# Design review: a minibinder for an iron complex transport protein

The target was the iron complex transport system substrate-binding protein from Cyclobacteriaceae.

Target sequence: MKWIREYFVKNALEKPKKKNAQKSILLHIENIKTIGILGNNKEEIEKITAVIHEELNEGIEVLGNYYDEKSVDEQAFSYKDFTLFGKPGEKLNHLLSLRPDLIIFTSEKLNYFTLYLLQLQATSYSMGFFSEELKPYLDLMLNKEEKDIQSGTALLIKYLKQIN

Starting binder sequence: GITEKMKAAIKELLELIGLEDVEDVDDAEDELKQRIEVYKKQYEKTGDETYKKAVELYEKLLDGSDYFDNIENFEAFLEILRELKKQ

Computed backbone of the complex, before any changes:
Amino acid sequence: MKWIREYFVKNALEKPKKKNAQKSILLHIENIKTIGILGNNKEEIEKITAVIHEELNEGIEVLGNYYDEKSVDEQAFSYKDFTLFGKPGEKLNHLLSLRPDLIIFTSEKLNYFTLYLLQLQATSYSMGFFSEELKPYLDLMLNKEEKDIQSGTALLIKYLKQIN
Amino acid sequence: GITEKMKAAIKELLELIGLEDVEDVDDAEDELKQRIEVYKKQYEKTGDETYKKAVELYEKLLDGSDYFDNIENFEAFLEILRELKKQ
Repeated sequence: MKWIREYFVKNALEKPKKKNAQKSILLHIENIKTIGILGNNKEEIEKITAVIHEELNEGIEVLGNYYDEKSVDEQAFSYKDFTLFGKPGEKLNHLLSLRPDLIIFTSEKLNYFTLYLLQLQATSYSMGFFSEELKPYLDLMLNKEEKDIQSGTALLIKYLKQIN
Repeated sequence: GITEKMKAAIKELLELIGLEDVEDVDDAEDELKQRIEVYKKQYEKTGDETYKKAVELYEKLLDGSDYFDNIENFEAFLEILRELKKQ
């Protein structure tokens, strides 16, 4: 029952109390230990992970996830991982408890479940590519140029370094 | 996308189970579980098959059954709940 879950998740995203936990505006790059990725698929997450390790620190723990309704991959999530009333289920509550220092959001499929999962991680600093839909959810956004995901990720990291 | 008909159906479900607004969704699953137990007891007490049907449909709802992907099935469920409320 995707449509019932979608109703409740959409309402949760639109509540006036969407001033989720105040995001830290002081991200100390030298202290980053864990980075979360919300990407399009497993291959993209692997490419982003490689860039993180090359451009920041190979010791950083990377936690990648992507939305897929049909995948059995442990990194995949879908509407099925939420309760009927749009609350994160056990798998997603575990993921949320890990609280990464930084989230890189590269997913192009902007469904309410992916956006809500991002919003529920509001204490993490977040960055990605600009779109009007992502504006309420990301701390740092770059206009996406016609570049591969590796170059785009490296540029995000470069600008992250410049504002710290 | 969610139609206006779908939104109205969900709001009616919430009213029929005693939830006034979406603000109380944290307790909604517990409320459904409690209503299942009440209706199970009413079936045991009365033998009225309408209570048994309602329990089966509530359980399908809580299990996330694809049965309710068809809005007509959801509306039929609401009709059963309306009938039980009149009693």

All structures and binding outcomes described here are computational predictions, and none comes from an assay.

## Step 1: positions 11, 14 and 66

Changing the binder's lysine 11 to arginine, leucine 14 to phenylalanine and aspartate 66 to phenylalanine was predicted to be deleterious. In helix 1, Leu14 had rested on the target's Phe8, and Lys11 had grazed its Tyr7. The binder now sat differently, with Phe14 on target Leu84 and Arg11 on target Phe85, while Phe66 in helix 4 found no lasting partner. The bulkier side chains may have suited the original orientation poorly. The starting design remained the parent for the next step.

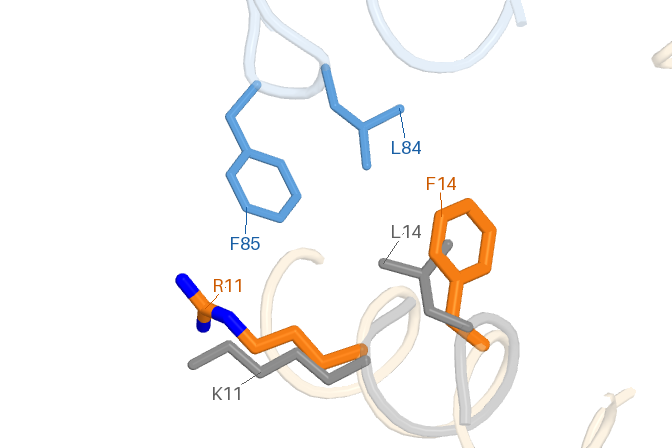
Leucine 14 to phenylalanine and lysine 11 to arginine near target Leu84 and Phe85, with the old binder laid onto the new pose (old side chains gray, new ones orange, target residues blue). Here and below, any dashes link polar atoms that lie close in one sampled model; a bond that most other predictions lack is treated as absent in the text.

## Step 2: positions 23 and 64

Glutamate 23 to glutamine and glycine 64 to alanine, both in loops, were together predicted to be neutral. Position 23 only brushed the target's Lys15 either way. Ala64 settled against target Asp81 and Phe82 as the pose shifted, and binder Glu29 gained a salt bridge to target Lys87. However, the binder's N-terminal region lost packing on target Glu6, Tyr7 and Phe8. Gains and losses apparently cancelled, and the parent was kept.

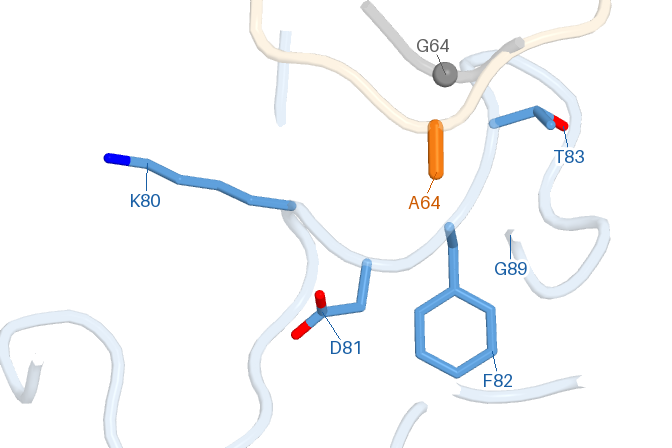
Glycine 64 to alanine beside target Asp81 and Phe82, with the old binder laid onto the new pose.

## Step 3: positions 6 and 80

For methionine 6 to aspartate and isoleucine 80 to lysine, the predicted effect was positive. Asp6 in helix 1 lay against the target's Trp3, as methionine had, and position 80 in helix 5 stayed clear of the target. These contacts did not explain the gain. A shift in pose may have contributed: binder Ile10 reached target Ile4, Val25 reached target Asn11, and Asp24 paired with target Lys15, although Lys7, Leu14 and Leu61 lost some packing. This design became the parent.

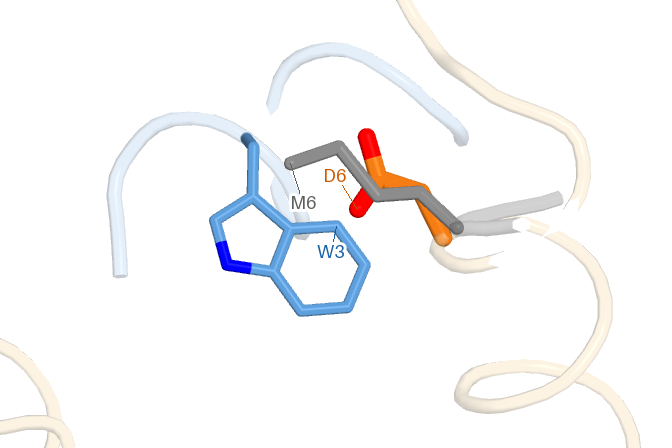
Methionine 6 to aspartate next to target Trp3.

## Step 4: positions 25, 26 and 32

Valine 25 to lysine, aspartate 26 to tryptophan and leucine 32 to tyrosine, all in helix 2, were predicted to destabilize the complex severely. Asp26 had formed salt bridges with the target's Lys15 and Lys87, whereas Trp26 merely leaned on its Ala12. Lys25 kept target Phe8 but lost Asn11, and Tyr32 stayed on target Phe85. Removing an acid and adding a base near target lysines was probably costly, even though binder Asp30 picked up Lys87. The parent stood.

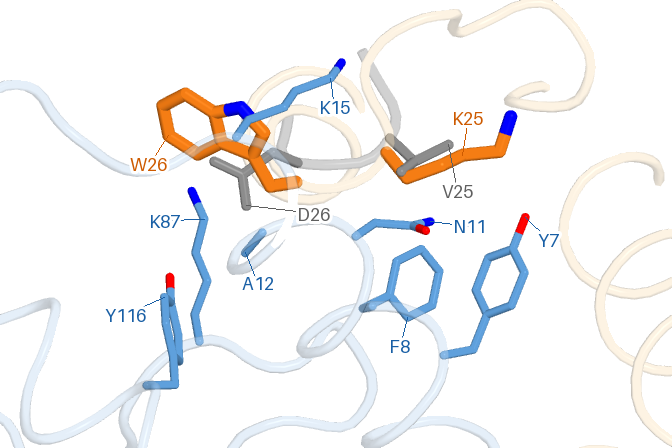
Aspartate 26 to tryptophan and valine 25 to lysine, with target Phe8, Asn11, Ala12, Lys15 and Lys87.

## Step 5: positions 10, 28 and 74

The predicted effect of isoleucine 10 to valine, alanine 28 to leucine and phenylalanine 74 to glycine was strongly negative. The variant could not be placed reliably on the target. In the parent, Ile10 had nestled among target Trp3, Ile4, Tyr7 and Phe8, Phe74 in helix 5 had covered target Met1 and Ile4, and Ala28 in helix 2 had met target Phe85. The replacements plausibly hollowed out one hydrophobic patch while crowding the other, and were dropped.

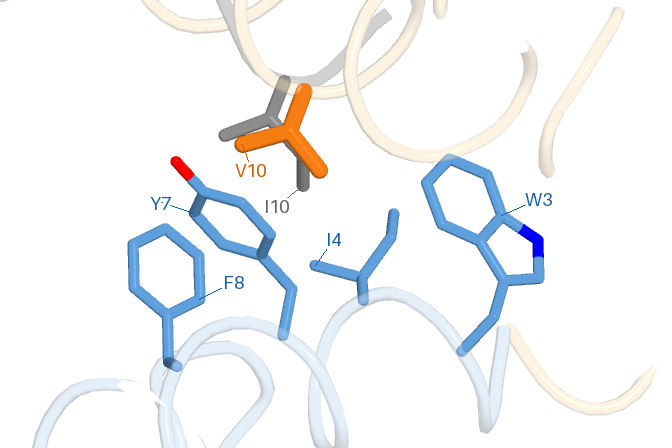
Isoleucine 10 to valine among target Trp3, Ile4, Tyr7 and Phe8.

## Step 6: positions 28, 29 and 68

Alanine 28 to threonine, glutamate 29 to aspartate and phenylalanine 68 to leucine were predicted to be highly deleterious. No trustworthy model of the complex emerged. Glu29 had hydrogen-bonded to the target's Thr83 while lying along its Phe85 and Lys87, a span the shorter aspartate might not cover. Branching at position 28 beside target Phe85, or losing the helix 4 ring that touched target Leu84, could also have mattered. The parent was unchanged.

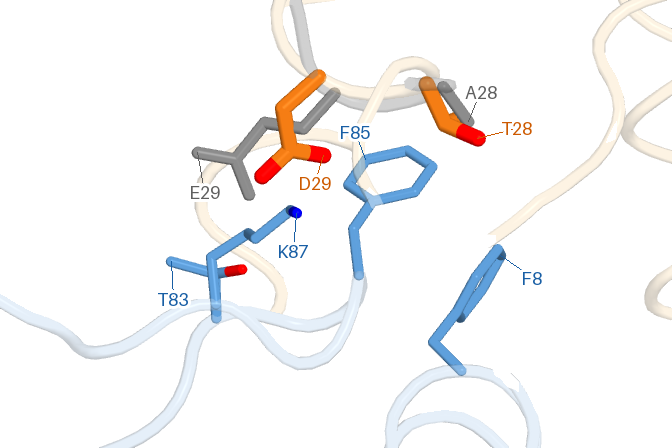
Glutamate 29 to aspartate and alanine 28 to threonine near target Thr83, Phe85 and Lys87, with the variant laid onto the earlier design's pose.

## Step 7: positions 24, 32 and 66

Together, aspartate 24 to isoleucine, leucine 32 to threonine and aspartate 66 to glutamate were predicted to destabilize the complex greatly. The binder's position became uncertain. Isoleucine could not reproduce the salt bridge from loop residue Asp24 to target Lys15, and threonine offered target Phe85 less nonpolar surface than Leu32 had. Those seemed the likelier causes, since Asp66 had no stable partner in this parent. None was retained.

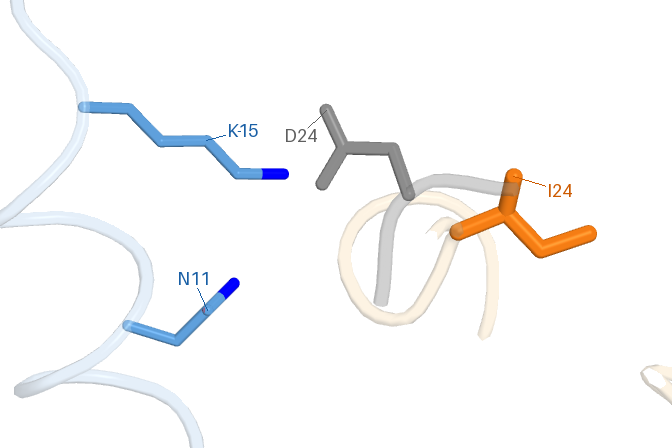
Aspartate 24 to isoleucine near target Asn11 and Lys15.

## Step 8: positions 2, 6 and 28

With isoleucine 2 to valine, aspartate 6 to arginine and alanine 28 to serine, the predicted effect was negative. Ile2, in the N-terminal loop, had lain on the target's Glu6 and Tyr7, and the shorter valine let go of both. Arg6 still touched target Trp3 and Ser28 still touched target Phe85. Lost packing, added positive charge near a lysine-rich helix, or a hydroxyl against an aromatic ring could each have hurt. The parent stayed.

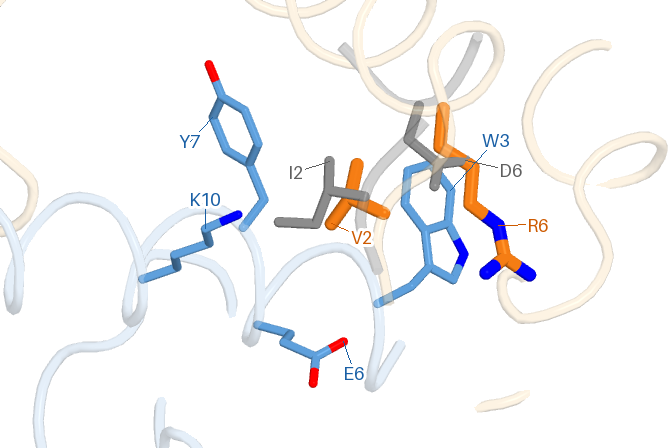
Isoleucine 2 to valine and aspartate 6 to arginine, with target Trp3, Glu6, Tyr7 and Lys10.

## Step 9: positions 9, 10 and 74

Alanine 9 to phenylalanine, isoleucine 10 to leucine and phenylalanine 74 to isoleucine had a strongly negative predicted effect. No dependable binding arrangement was found. All these positions had faced the target's N-terminal stretch, with Ala9 in helix 1 only skimming its Trp3. Reshaping them at once may have spoiled the fit despite keeping them hydrophobic. The variant was set aside.

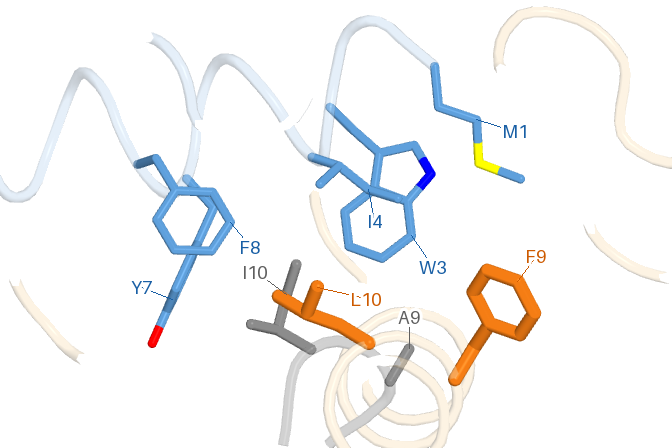
Isoleucine 10 to leucine and alanine 9 to phenylalanine, with target Met1, Trp3, Ile4, Tyr7 and Phe8.

## Step 10: positions 10 and 29

The pairing of isoleucine 10 to leucine with glutamate 29 to aspartate was predicted to be deleterious. In a shifted pose, Leu10 held the target's Trp3, Ile4 and Tyr7 but missed Phe8. Asp29 formed a salt bridge with target Lys87 yet gave up the hydrogen bond to Thr83 and the packing on Thr83 and Phe85. This suggested that branching and length mattered even when the chemistry was conserved. The parent was retained.

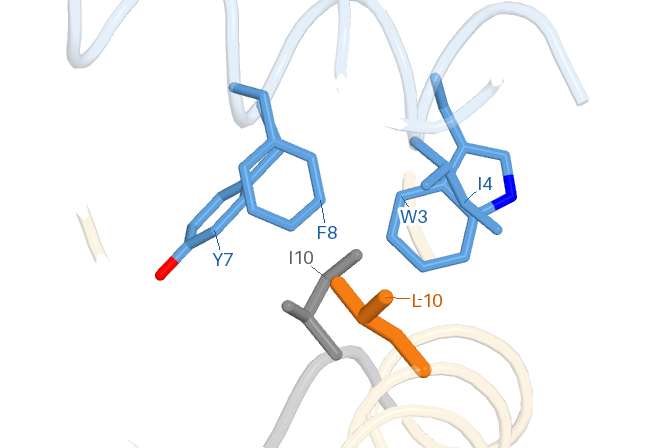
Isoleucine 10 to leucine against target Trp3, Ile4, Tyr7 and Phe8.

## Step 11: positions 32, 61 and 65

Leucine 32 to valine, leucine 61 to methionine and serine 65 to alanine were predicted to destabilize the complex sharply. The modelled placement was unreliable. Leu32 and Leu61, from helices 2 and 3, had both pressed on the target's Phe85, while Ser65 in helix 4 had only grazed its Arg5. A shorter side chain and a more flexible one probably held that ring less well. Nothing was carried forward.

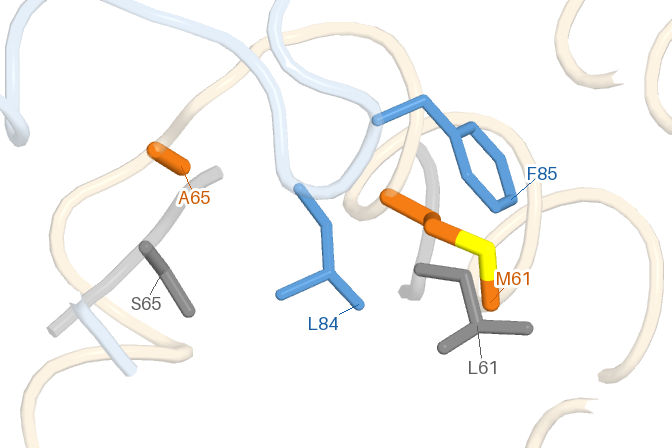
Leucine 61 to methionine and serine 65 to alanine near target Leu84 and Phe85.

## Step 12: positions 10 and 69

For isoleucine 10 to phenylalanine and aspartate 69 to proline, the predicted effect was severely negative. The complex could not be modelled with confidence. Asp69 in helix 4 had formed a salt bridge with the target's Arg5 and a hydrogen bond to its Met1 backbone. Proline lacks the carboxylate and tends to disturb helices, and phenylalanine may have overfilled Ile10's space. The parent remained.

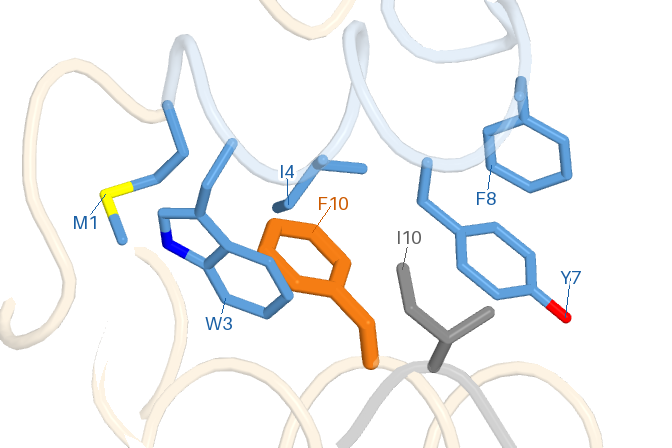
Isoleucine 10 to phenylalanine among target Trp3, Ile4, Tyr7 and Phe8, with the variant laid onto the earlier design's pose.

## Step 13: positions 9, 64 and 71

Alanine 9 to leucine, glycine 64 to aspartate and isoleucine 71 to glutamate were predicted to be highly beneficial. Leu9 rested on the target's Trp3, which alanine had scarcely reached. Glu71 in helix 5 kept the contact with target Met1, and Asp64 had no steady partner. Binder Leu61 and Ser65 closed on target Leu84, with Ser65 hydrogen-bonding to its backbone, while Phe68 and Asp69 lost hydrogen bonds to the Met1 backbone. Fuller packing and added negative charge near a basic surface were both plausible contributors. This design became the parent.

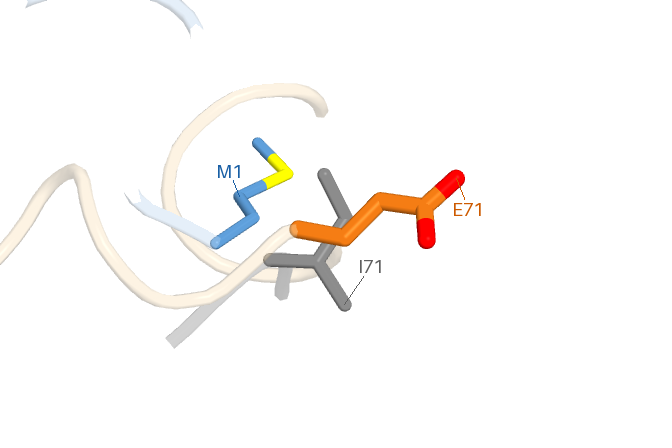
Isoleucine 71 to glutamate beside target Met1.

## Step 14: positions 9, 71 and 86

Leucine 9 to glutamate, glutamate 71 to asparagine and lysine 86 to asparagine were predicted to be highly deleterious. No convincing pose was obtained. Glutamate put a charge where Leu9 had covered the target's Trp3, and asparagine shortened and neutralized the side chain at target Met1. Lys86 in helix 5 had made no regular target contact, so the other replacements were the stronger suspects. The parent was kept.

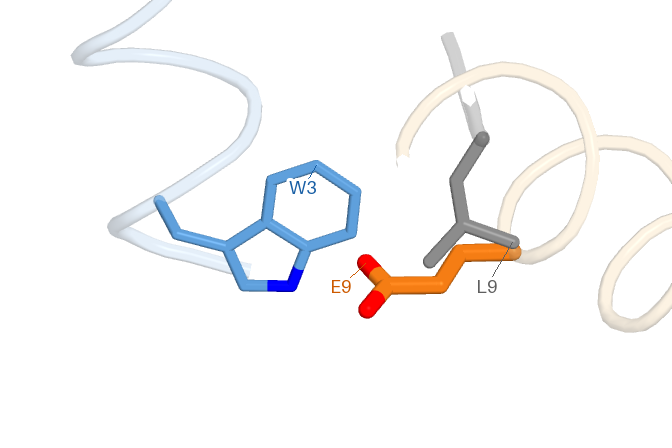
Leucine 9 to glutamate next to target Trp3.

## Step 15: positions 2 and 68

Isoleucine 2 to tyrosine and phenylalanine 68 to threonine were predicted to destabilize the complex. Tyr2 added packing on the target's Trp3 and hydrogen bonds to the backbone of its Glu6 and Tyr7. Thr68 still touched target Leu84 and hydrogen-bonded to target Met1 and Arg5. But binder Leu61 left target Leu84 and Phe85, and Ser65 lost its bond to Leu84. The new contacts apparently did not repay that loosening, and the variant was dropped.

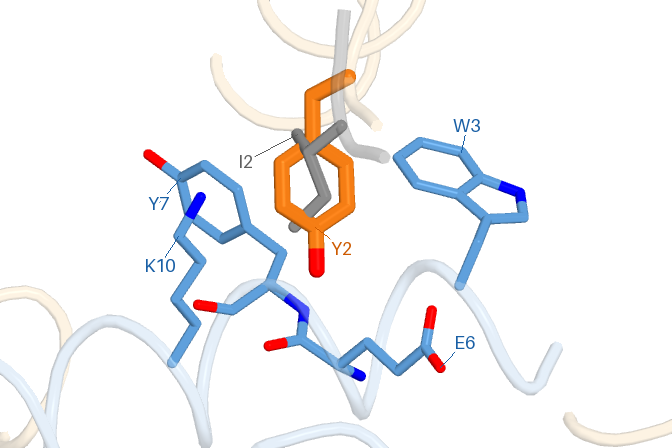
Isoleucine 2 to tyrosine, with target Trp3, Glu6, Tyr7 and Lys10.

## Step 16: positions 7, 64 and 71

The predicted effect of lysine 7 to glutamine, aspartate 64 to methionine and glutamate 71 to aspartate was strongly negative. Position 7 in helix 1 lost its faint touch on the target's Tyr7, and Asp71 stayed on target Met1. Met64 spread across target Asp81, Phe82 and Thr83, but binder Ser65 came away from target Leu84 and Asp66 lost a salt bridge to target Arg5. The long methionine may have displaced its neighbors. The parent stood.

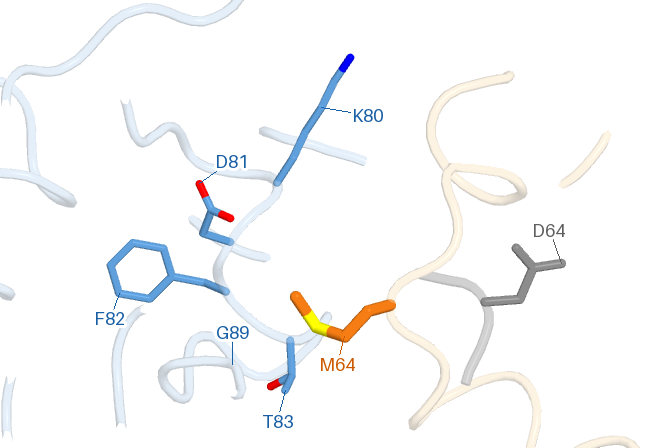
Aspartate 64 to methionine against target Asp81, Phe82 and Thr83, with the old binder laid onto the new pose.

## Step 17: positions 28, 70 and 74

Alanine 28 to valine, asparagine 70 to histidine and phenylalanine 74 to leucine were predicted to be deleterious. Val28 remained on the target's Phe85, Leu74 remained on its Trp3 and Ile4, and loop position 70 still only skimmed its Met1. Binder Leu61 did lose target Leu84, but otherwise the contacts explained little. The parent was retained.

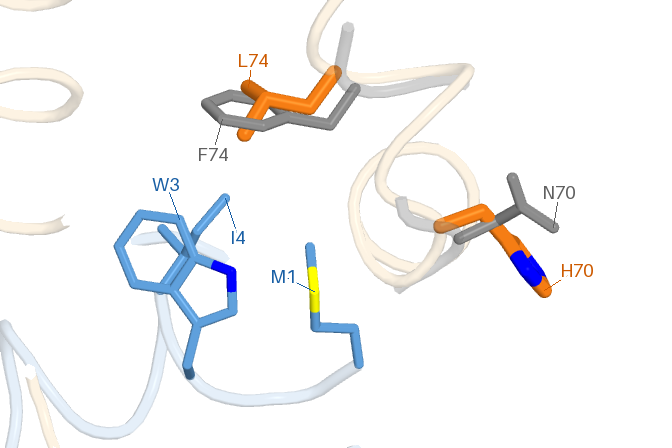
Phenylalanine 74 to leucine and asparagine 70 to histidine near target Met1, Trp3 and Ile4.

## The resulting design

The design from step 13 was the best overall, with a confidently modelled interface and far better predicted binding than the start. It carried Asp6 and Lys80 from step 3, plus Leu9, Asp64 and Glu71.

Final binder sequence: GITEKDKALIKELLELIGLEDVEDVDDAEDELKQRIEVYKKQYEKTGDETYKKAVELYEKLLDDSDYFDNEENFEAFLEKLRELKKQ

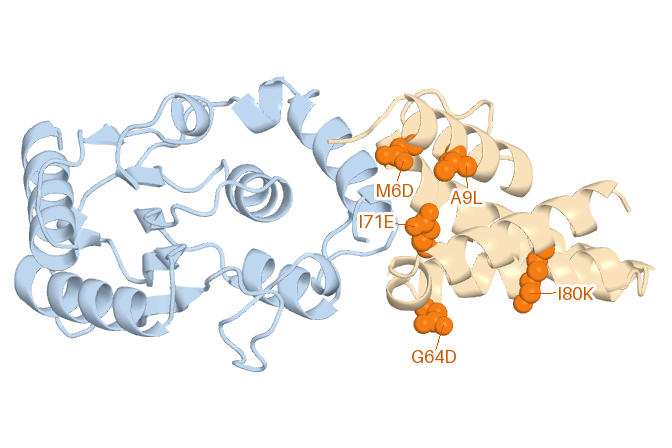
The whole final complex, with the target pale blue, the binder pale orange and side chains that differ from the start as orange spheres.

## What this target wants from a binder

The predictions favored close hydrophobic packing on two patches. The target's first helix, with Trp3, Ile4, Tyr7 and Phe8, was best served by binder Ile2, Leu9, Ile10, Val25 and Phe74. The target's Leu84 and Phe85 loop was best held by a small Ala28, leucines at 32, 61 and 62, Phe68, and a hydrogen bond from Ser65.

Around those patches, the predictions favored acids: binder Asp24 at target Lys15, Asp26 near target Lys87, Asp66 and Asp69 at target Arg5, and Glu29, long enough to reach target Thr83 while lying on Phe85.

They disfavored designs that reshaped binder positions 10, 28, 32, 68 or 74, even conservatively, removed those acids, or put a charge at position 9. Extra contacts did not help when the hold on target Leu84 loosened. Because every step combined replacements, these preferences were inferred from groups, and no single residue's contribution was isolated.